# Nanobody swaps against the HptB-dependent secretion and biofilm anti anti-sigma factor

The target is the HptB-dependent secretion and biofilm anti anti-sigma factor from Marinagarivorans.

Target sequence: MIVEERENGKFILVLDDVFDFKRVEEFRACYEGISLEKSKEVSIDFTHTRYMDSSALGMLLNVKNYFKSSSATIKIVSVNEQIRKILTISRFDQRFVIE

Starting nanobody, numbered sequentially along the chain: QVQLVESGGRLVQTGGSLRLSCAASGDTGSIYSMGWFRQAPGKEREFVAAINWSGGKTYYADSVAGRFTISRDNAKNTVALQMNSLKPEDTAIYYCAANARDSSGRISRYWGQGTQVTVSS

Computed backbone of the complex, before any changes:
């Protein structure tokens, strides 16, 4: 997975094909590398992601907790239909901007 | 642009130790983090360890936590992976990776060529 910096304090965290418990530490390394002072928006990009497990929900919550002291908006973007259903059932649309 | 060169991969016995090194060159001032991935034959490339450039925080896959240590050499723009208590399942090609700003101003991932580590029983 990679981090892309865009203009105006926007960061995009591009996930791989699989987003599961084995990626916990890699995921933390990625988002903890984003400047809390510079970031205004962090998008977690599911364009390439076809699978996530139950631990992935907790991993997403950890991102939001990490940025809780900053002004950054945390978004979930480009999810497939199956992942969107999982996020909606888990009420993540109440906690994240999902686009 | 950033170029990465790994070194130090070789054959070692189970229970042995090995130190890998990765030298970064080019626009090294643009580096945000460096780390190690590995790929065993017939398996997908997997995360091993990373170090963030700001603050120096380290991260490890569960399979290597407590046995491997990633460190940064401040003077040389290098990272090292100290691998202790090696097991046959640690046999893989080890790749150095860096997240760094590219020529378009985006943060991108850069890869080295890989170094072979073989752990014999």
């Amino acid at each position: 997975m990679i981090v892309e910096e865009r203009e105006n304090g926007k960061f995009i965290l591009v996930l791989d094909d699989v987003f599961d418990f084995k990626r916990v530490e890699e995921f933390r390394a990625c988002y903890e590398g984003i400047s809390l002072e510079k970031s205004k928006e962090v998008s977690i990009d599911f364009t390439h992601t076809r699978y996530m497990d139950s631990s992935a929900l907790g991993m997403l919550l950890n991102v939001k907790n990490y940025f809780k002291s900053s002004s950054a908006t945390i978004k979930i973007v480009s999810v497939n239909e199956q992942i969107r259903k999982i996020l909606t059932i888990s009420r993540f649309d109440q906690r994240f901007v999902i686009e | 642009q950033v170029q990465l060169v790994e070194s130090g991969g070789r054959l070692v016995q189970t229970g042995g130790s090995l130190r890998l090194s990765c030298a970064a060159s080019g626009d090294t001032g643009s580096i945000y983090s460096m780390g190690w991935f590995r790929q065993a034959p017939g398996k997908e490339r997997e995360f091993v360890a990373a170090i963030n450039w700001s603050g120096g925080k380290t991260y490890y896959a569960d399979s290597v936590a407590g046995r491997f240590t990633i460190s940064r050499d401040n003077a040389k723009n290098t990272v090292a992976l100290q691998m202790n208590s090696l097991k046959p399942e640690d046999t893989a090609i080890y790749y150095c990776a860096a997240n760094a700003r590219d020529s378009s101003g985006r943060i991108s991932r850069y890869w080295g060529q890989g170094t072979q580590v073989t752990v014999s029983s």

Every structure and binding change here is computed, with nothing measured in a lab.

## N99H

N99H produces much tighter predicted binding. The binder's N99, in CDR3, has no lasting contact with the target. Histidine rests against the target's I2 and hydrogen-bonds to the backbone of V3, in the N-terminal strand. A compact ring with polar nitrogens plausibly suits a spot offering both a greasy side chain and an available backbone. This mutant becomes the reference.

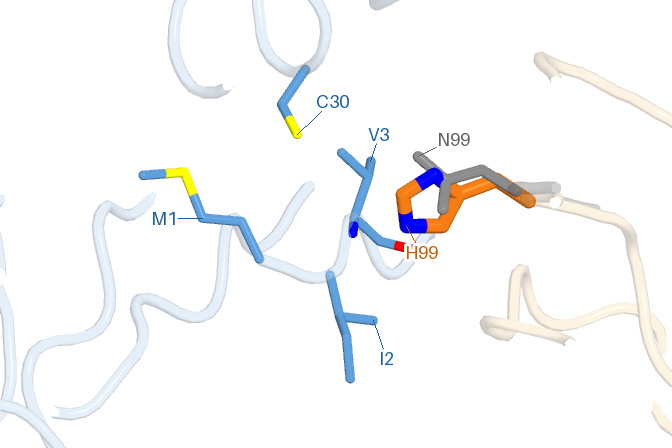
N99H (old side chain gray, new one orange) with target residues M1, I2, V3 and C30 in blue. Only one of the repeated predictions is pictured each time, with dashes for its possible hydrogen bonds; only those that persist from model to model count as bonds in the text.

## R109P

R109P leaves the binder about as sticky as the reference in the model. This CDR3 position gives up a hydrogen bond to the target's M1 backbone but still touches I2. Nearby, the binder's I107 gains a backbone hydrogen bond with target E5 and loses contact with V3, while binder H99 leaves target I2. The changes may cancel, and the reference stays.

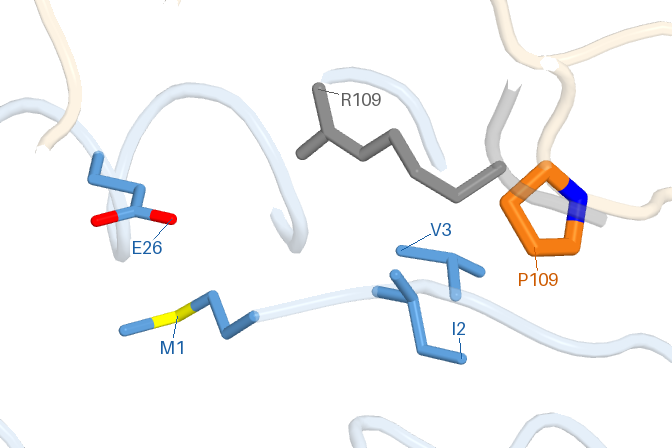
R109P with target residues M1, I2, V3 and E26.

## Y59F

For Y59F, predicted binding is far lower. The binder's Y59, in CDR2, lies across R28, A29 and E32 of a target helix and hydrogen-bonds to E32. Phenylalanine keeps the packing but cannot make that bond, suggesting that tyrosine's precisely placed hydroxyl matters. Y59 stays.

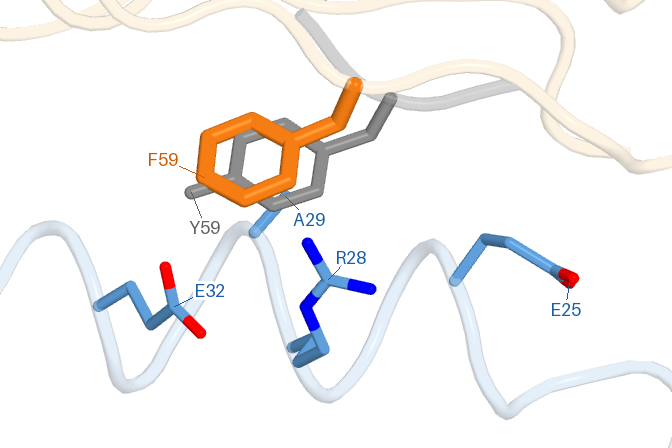
Y59F with target residues E25, R28, A29 and E32.

## Y59L

The Y59L mutant falls far short of the reference in predicted binding. Leucine has neither the flat ring that covers the target helix nor the hydroxyl that reaches its E32. The model finds no reliable placement for this binder, so new contacts cannot be read, and the swap is dropped.

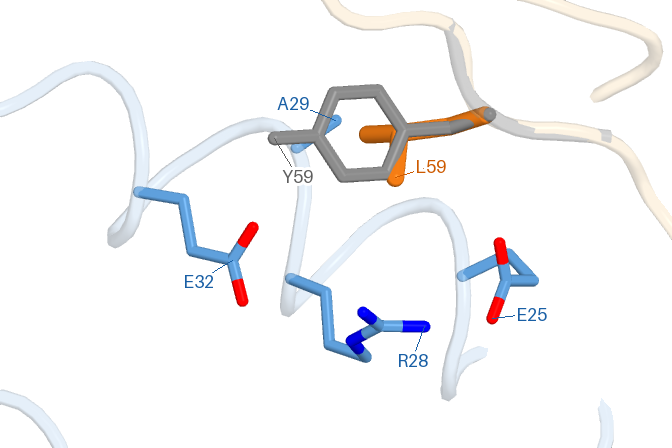
Y59L laid onto the reference's pose, with target residues E25, R28, A29 and E32.

## I107Y

I107Y gives weaker predicted binding. The binder's I107, in CDR3, sits against target V3 and E5. Tyrosine adds contact with E4 and a hydrogen bond to E5, but the binder's H99 loses its bond to the target's V3 backbone. The bulky ring may help itself at a neighbor's expense, and it is not kept.

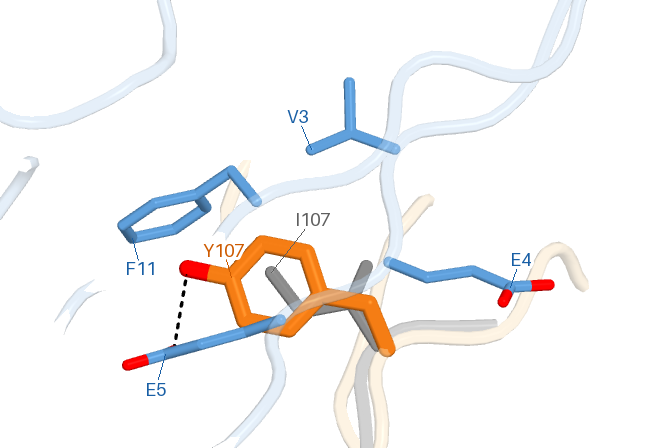
I107Y with target residues V3, E4, E5 and F11.

## H99W

H99W makes the modelled binder less sticky. Tryptophan only grazes target M1 and C30, abandoning histidine's hold on I2 and the V3 backbone. The binder's R109 picks up contact with target M1 and a salt bridge to E26, apparently too little compensation. The larger ring seems a poorer fit, so H99 remains.

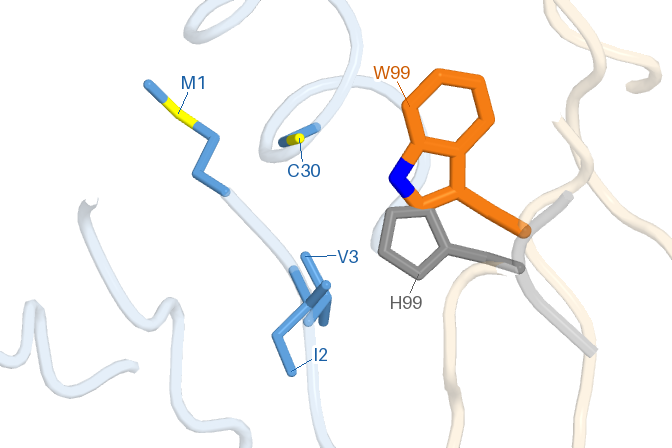
H99W with target residues M1, I2, V3 and C30.

## K57R

With K57R, predicted binding is lower. The binder's K57, in CDR2, forms a salt bridge with target E32 while sitting near the positively charged R28. Arginine has the same partners, so the contacts do not explain the decline. Lysine stays.

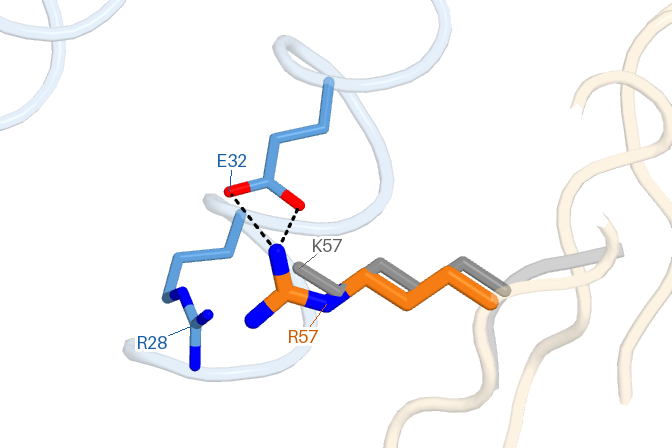
K57R with target residues R28 and E32.

## K57N

The K57N mutant's predicted binding trails the reference by a wide margin, and its docking is uncertain. Short, neutral asparagine would ease repulsion from target R28 but forfeit the salt bridge to E32. Lysine's particular mix of reach, shape and charge seems to suit this site, and it is retained.

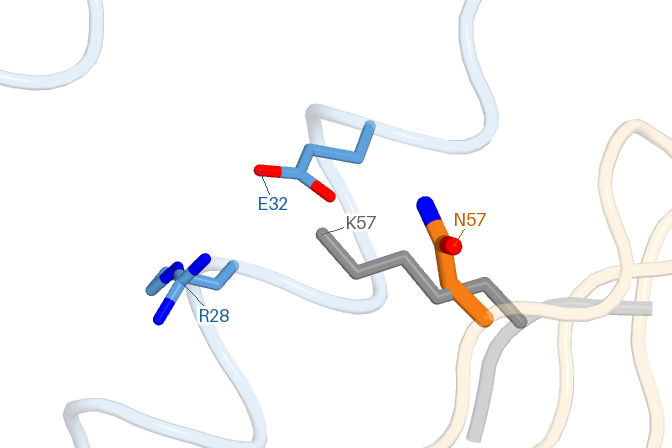
K57N with target residues R28 and E32.

## Y32K/Y59I/H99R

Y32K/Y59I/H99R yields much weaker predicted binding, with no dependable arrangement of the complex. In the reference, the binder's Y32, in CDR1, touches target V3 and G33 and hydrogen-bonds to the loop backbone at G33 and I34. This mutant removes that ring along with those at binder positions 59 and 99. No single swap can be blamed, and none is kept.

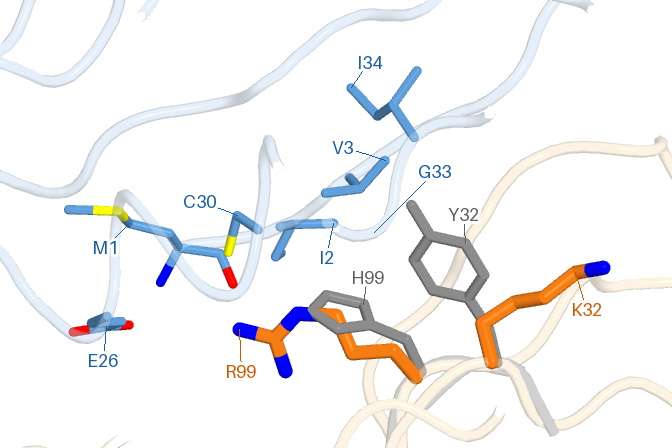
H99R and Y32K laid onto the reference's pose, with target residues M1, I2, V3, E26, C30, G33 and I34.

## Y32F/N52L/R109P

Y32F/N52L/R109P renders the binder stickier in the prediction. The binder's F32 lies against target G33 and I34 without tyrosine's hydrogen bonds. In CDR2, L52 trades asparagine's bond to the target's A29 backbone for contact with G33, and binder P109 keeps touching target I2.

Glycine has no side chain, so this target loop may welcome close nonpolar cover. R109P alone made little difference, but the gain cannot be assigned to any one swap. All three enter the reference.

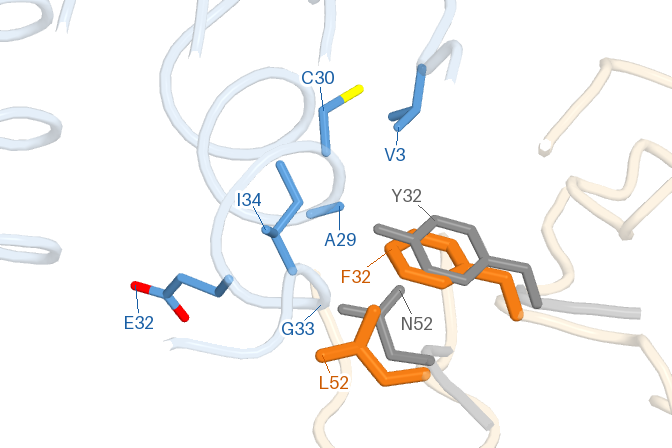
Y32F and N52L with target residues V3, A29, C30, E32, G33 and I34.

## H99F/I107L/P109N

For H99F/I107L/P109N, computed binding drops sharply. These CDR3 positions face target I2, V3 and E5 in the reference. Phenylalanine cannot reproduce histidine's bond to the V3 backbone, but with simultaneous swaps and no trustworthy docking, the cause stays open. The reference holds.

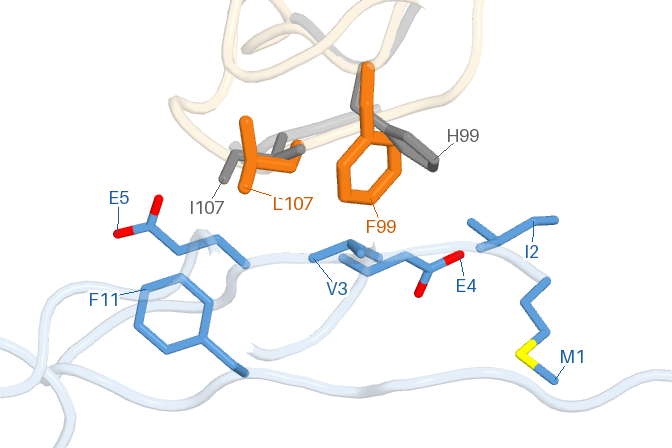
H99F and I107L laid onto the reference's pose, with target residues M1, I2, V3, E4, E5 and F11.

## G29L/K57R/I107L

The G29L/K57R/I107L mutant greatly underperforms the reference in predicted binding, and the model cannot place it convincingly. The binder's G29 has no persistent target contact, though replacing a glycine could reshape CDR1. K57R already did worse alone, and I107L alters the side chain facing target V3 and E5. Their effects cannot be separated, and the set is discarded.

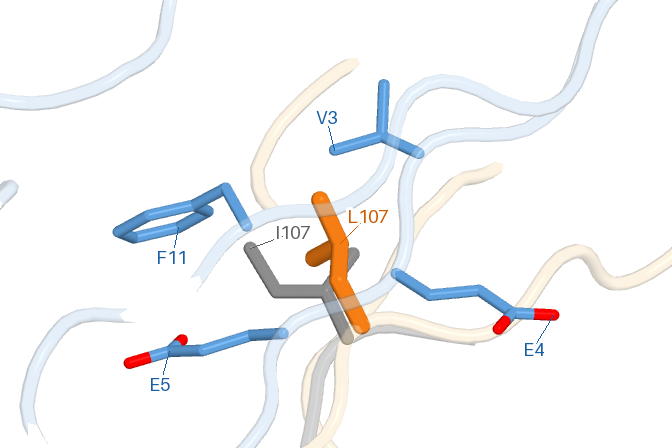
I107L laid onto the reference's pose, with target residues V3, E4, E5 and F11.

## I107L

On its own, I107L produces tighter predicted binding. Leucine keeps the contacts with target V3 and E5 and also touches E4. Tyrosine reached E4 too, so the likelier advantage is shape: a nonpolar side chain of isoleucine's size, branched farther from the backbone. This becomes the reference, showing how a useful swap can hide in a poorly performing combination.

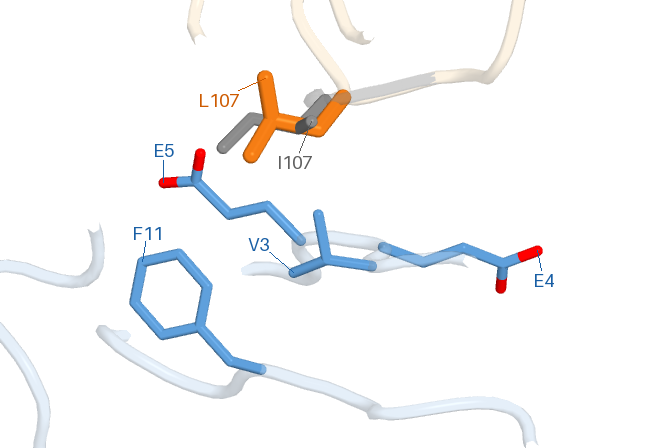
I107L with target residues V3, E4, E5 and F11.

## Y59F on the updated reference

Here Y59F leaves the binder far less sticky in the model. The reference's tyrosine now also touches target E25, alongside R28, A29 and its hydrogen-bond partner E32. Without the hydroxyl, no credible docking emerges. Changes elsewhere have apparently not made it dispensable, so Y59 stays.

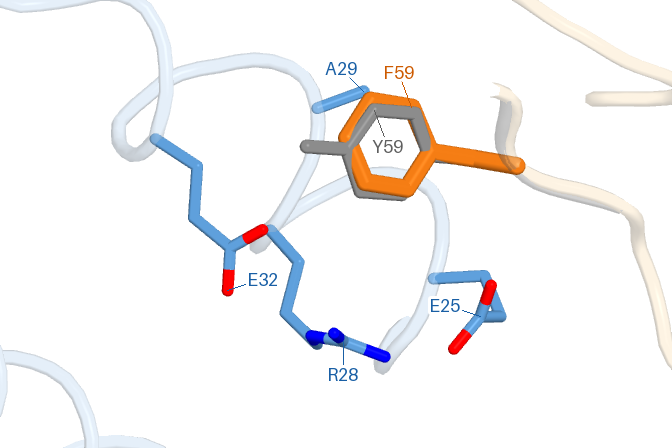
Y59F laid onto the reference's pose, with target residues E25, R28, A29 and E32.

## L52M

For L52M, predicted binding is much lower. The binder's L52 sits against target E32 and G33, whereas methionine only brushes these and A29. Binder residues F32, F37 and Y59 also lose contact with target V3, E26 and E25, respectively, although binder R106 gains a salt bridge to target E7. The flexible, unbranched chain may seat the interface less well. Leucine remains.

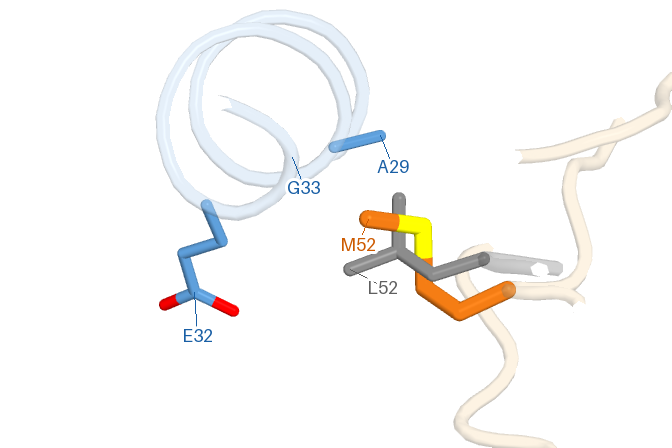
L52M with target residues A29, E32 and G33.

## K57I/R106G/L107A

The K57I/R106G/L107A mutant lags far behind the reference in predicted binding, and it docks differently. The binder's I57 meets target I89 instead of pairing with E32. Binder G106 skims target L61, N62 and N65, while binder A107 touches target G58 and L61 and makes a backbone hydrogen bond to N62. Losing charge and bulk together may undo the original fit. None of these swaps is kept.

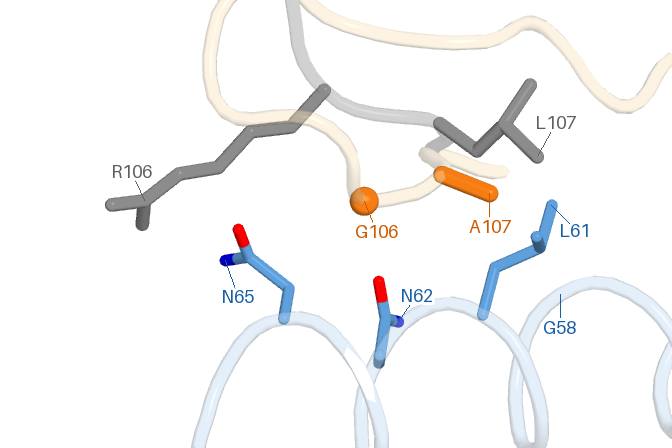
L107A and R106G, with the old binder laid onto the new pose, beside target residues G58, L61, N62 and N65.

## Y59H

Y59H results in much weaker predicted binding. Histidine still touches target E25, R28 and A29 and hydrogen-bonds to both E25 and E32. It no longer packs against E32, however, and the binder's F32 loses target V3. A hydrogen bond alone is apparently not enough: the site seems to need tyrosine's ring and reach together. Y59 is retained.

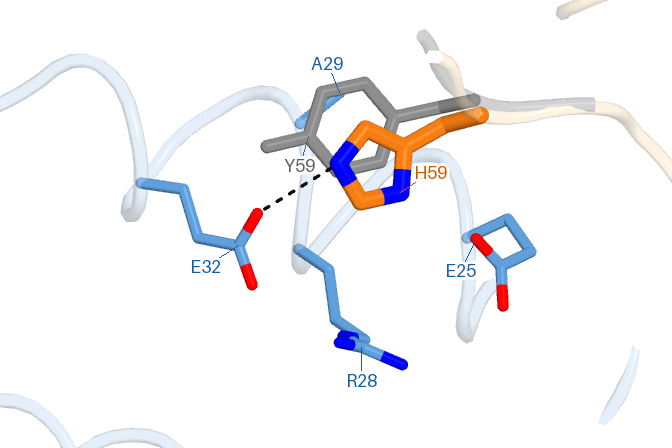
Y59H with target residues E25, R28, A29 and E32.

## L107N

L107N makes the binder much less sticky in the prediction, with no well-defined docking. Asparagine is close to leucine in size but polar, probably a poor match for target V3 and the carbon portions of E4 and E5. Leucine stays.

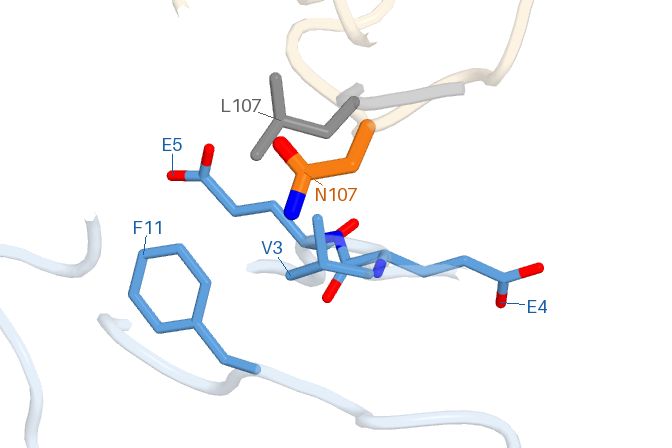
L107N laid onto the reference's pose, with target residues V3, E4, E5 and F11.

## S30D

For S30D, predicted binding is higher. Neither serine nor aspartate at this CDR1 position holds a lasting contact with the target, and the binder's L107 actually loses its contact with target E4. The contacts do not account for the gain. The swap joins the reference.

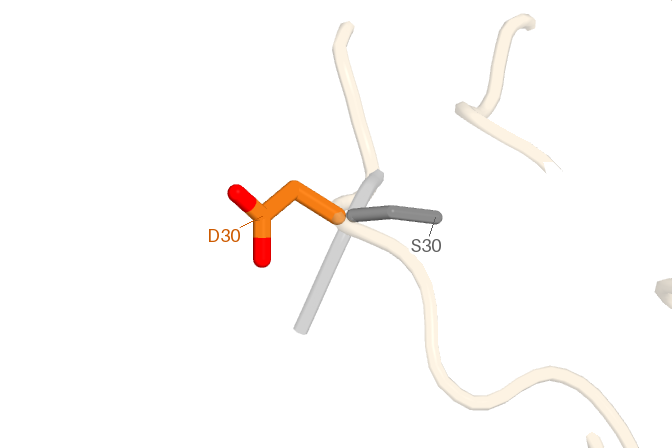
S30D, with no target residue close enough to be drawn.

## The resulting design and what the target wants

The best design overall carries S30D/Y32F/N52L/N99H/I107L/R109P. Its predicted binding is far better than the starting nanobody's, and its interface is modelled with confidence.

Final sequence: QVQLVESGGRLVQTGGSLRLSCAASGDTGDIFSMGWFRQAPGKEREFVAAILWSGGKTYYADSVAGRFTISRDNAKNTVALQMNSLKPEDTAIYYCAAHARDSSGRLSPYWGQGTQVTVSS

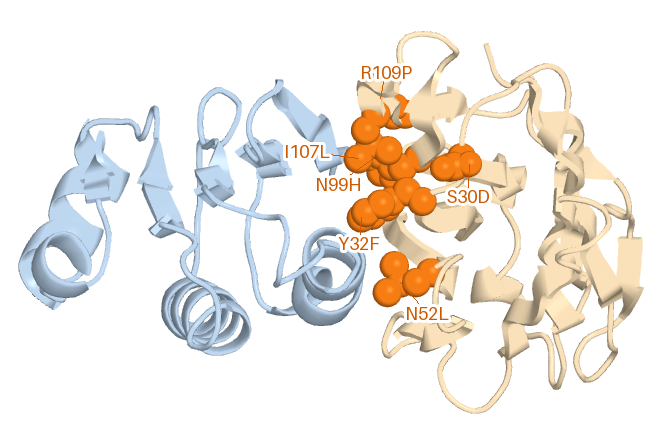
The final complex, with the target in pale blue, the binder in pale orange and side chains that differ from the start as orange spheres.

The predictions favor a binder that spans the target's N-terminal strand, the helix carrying E25 to E32, and the loop just after it. Along the strand, they favor histidine at binder position 99 to bond with the target's V3 backbone, and leucine at 107 to cover V3 and E5. The binder's R101 pairs with target E5 and its P109 touches I2, though R101 was never varied and proline alone was neutral.

On the helix, they favor binder Y59 and K57, both engaging target E32, while framework residues F37 and F47, also untested, rest against target E26. Around target G33, they favor the binder's nonpolar F32 and L52, which arrived together. Binder D30 helps for reasons the contacts leave unclear.

The predictions argue against every replacement tried for binder Y59 or K57, and against tryptophan at 99, tyrosine or asparagine at 107, and methionine at 52. Even conservative swaps can cost predicted binding here, and an added contact is no guarantee of a gain.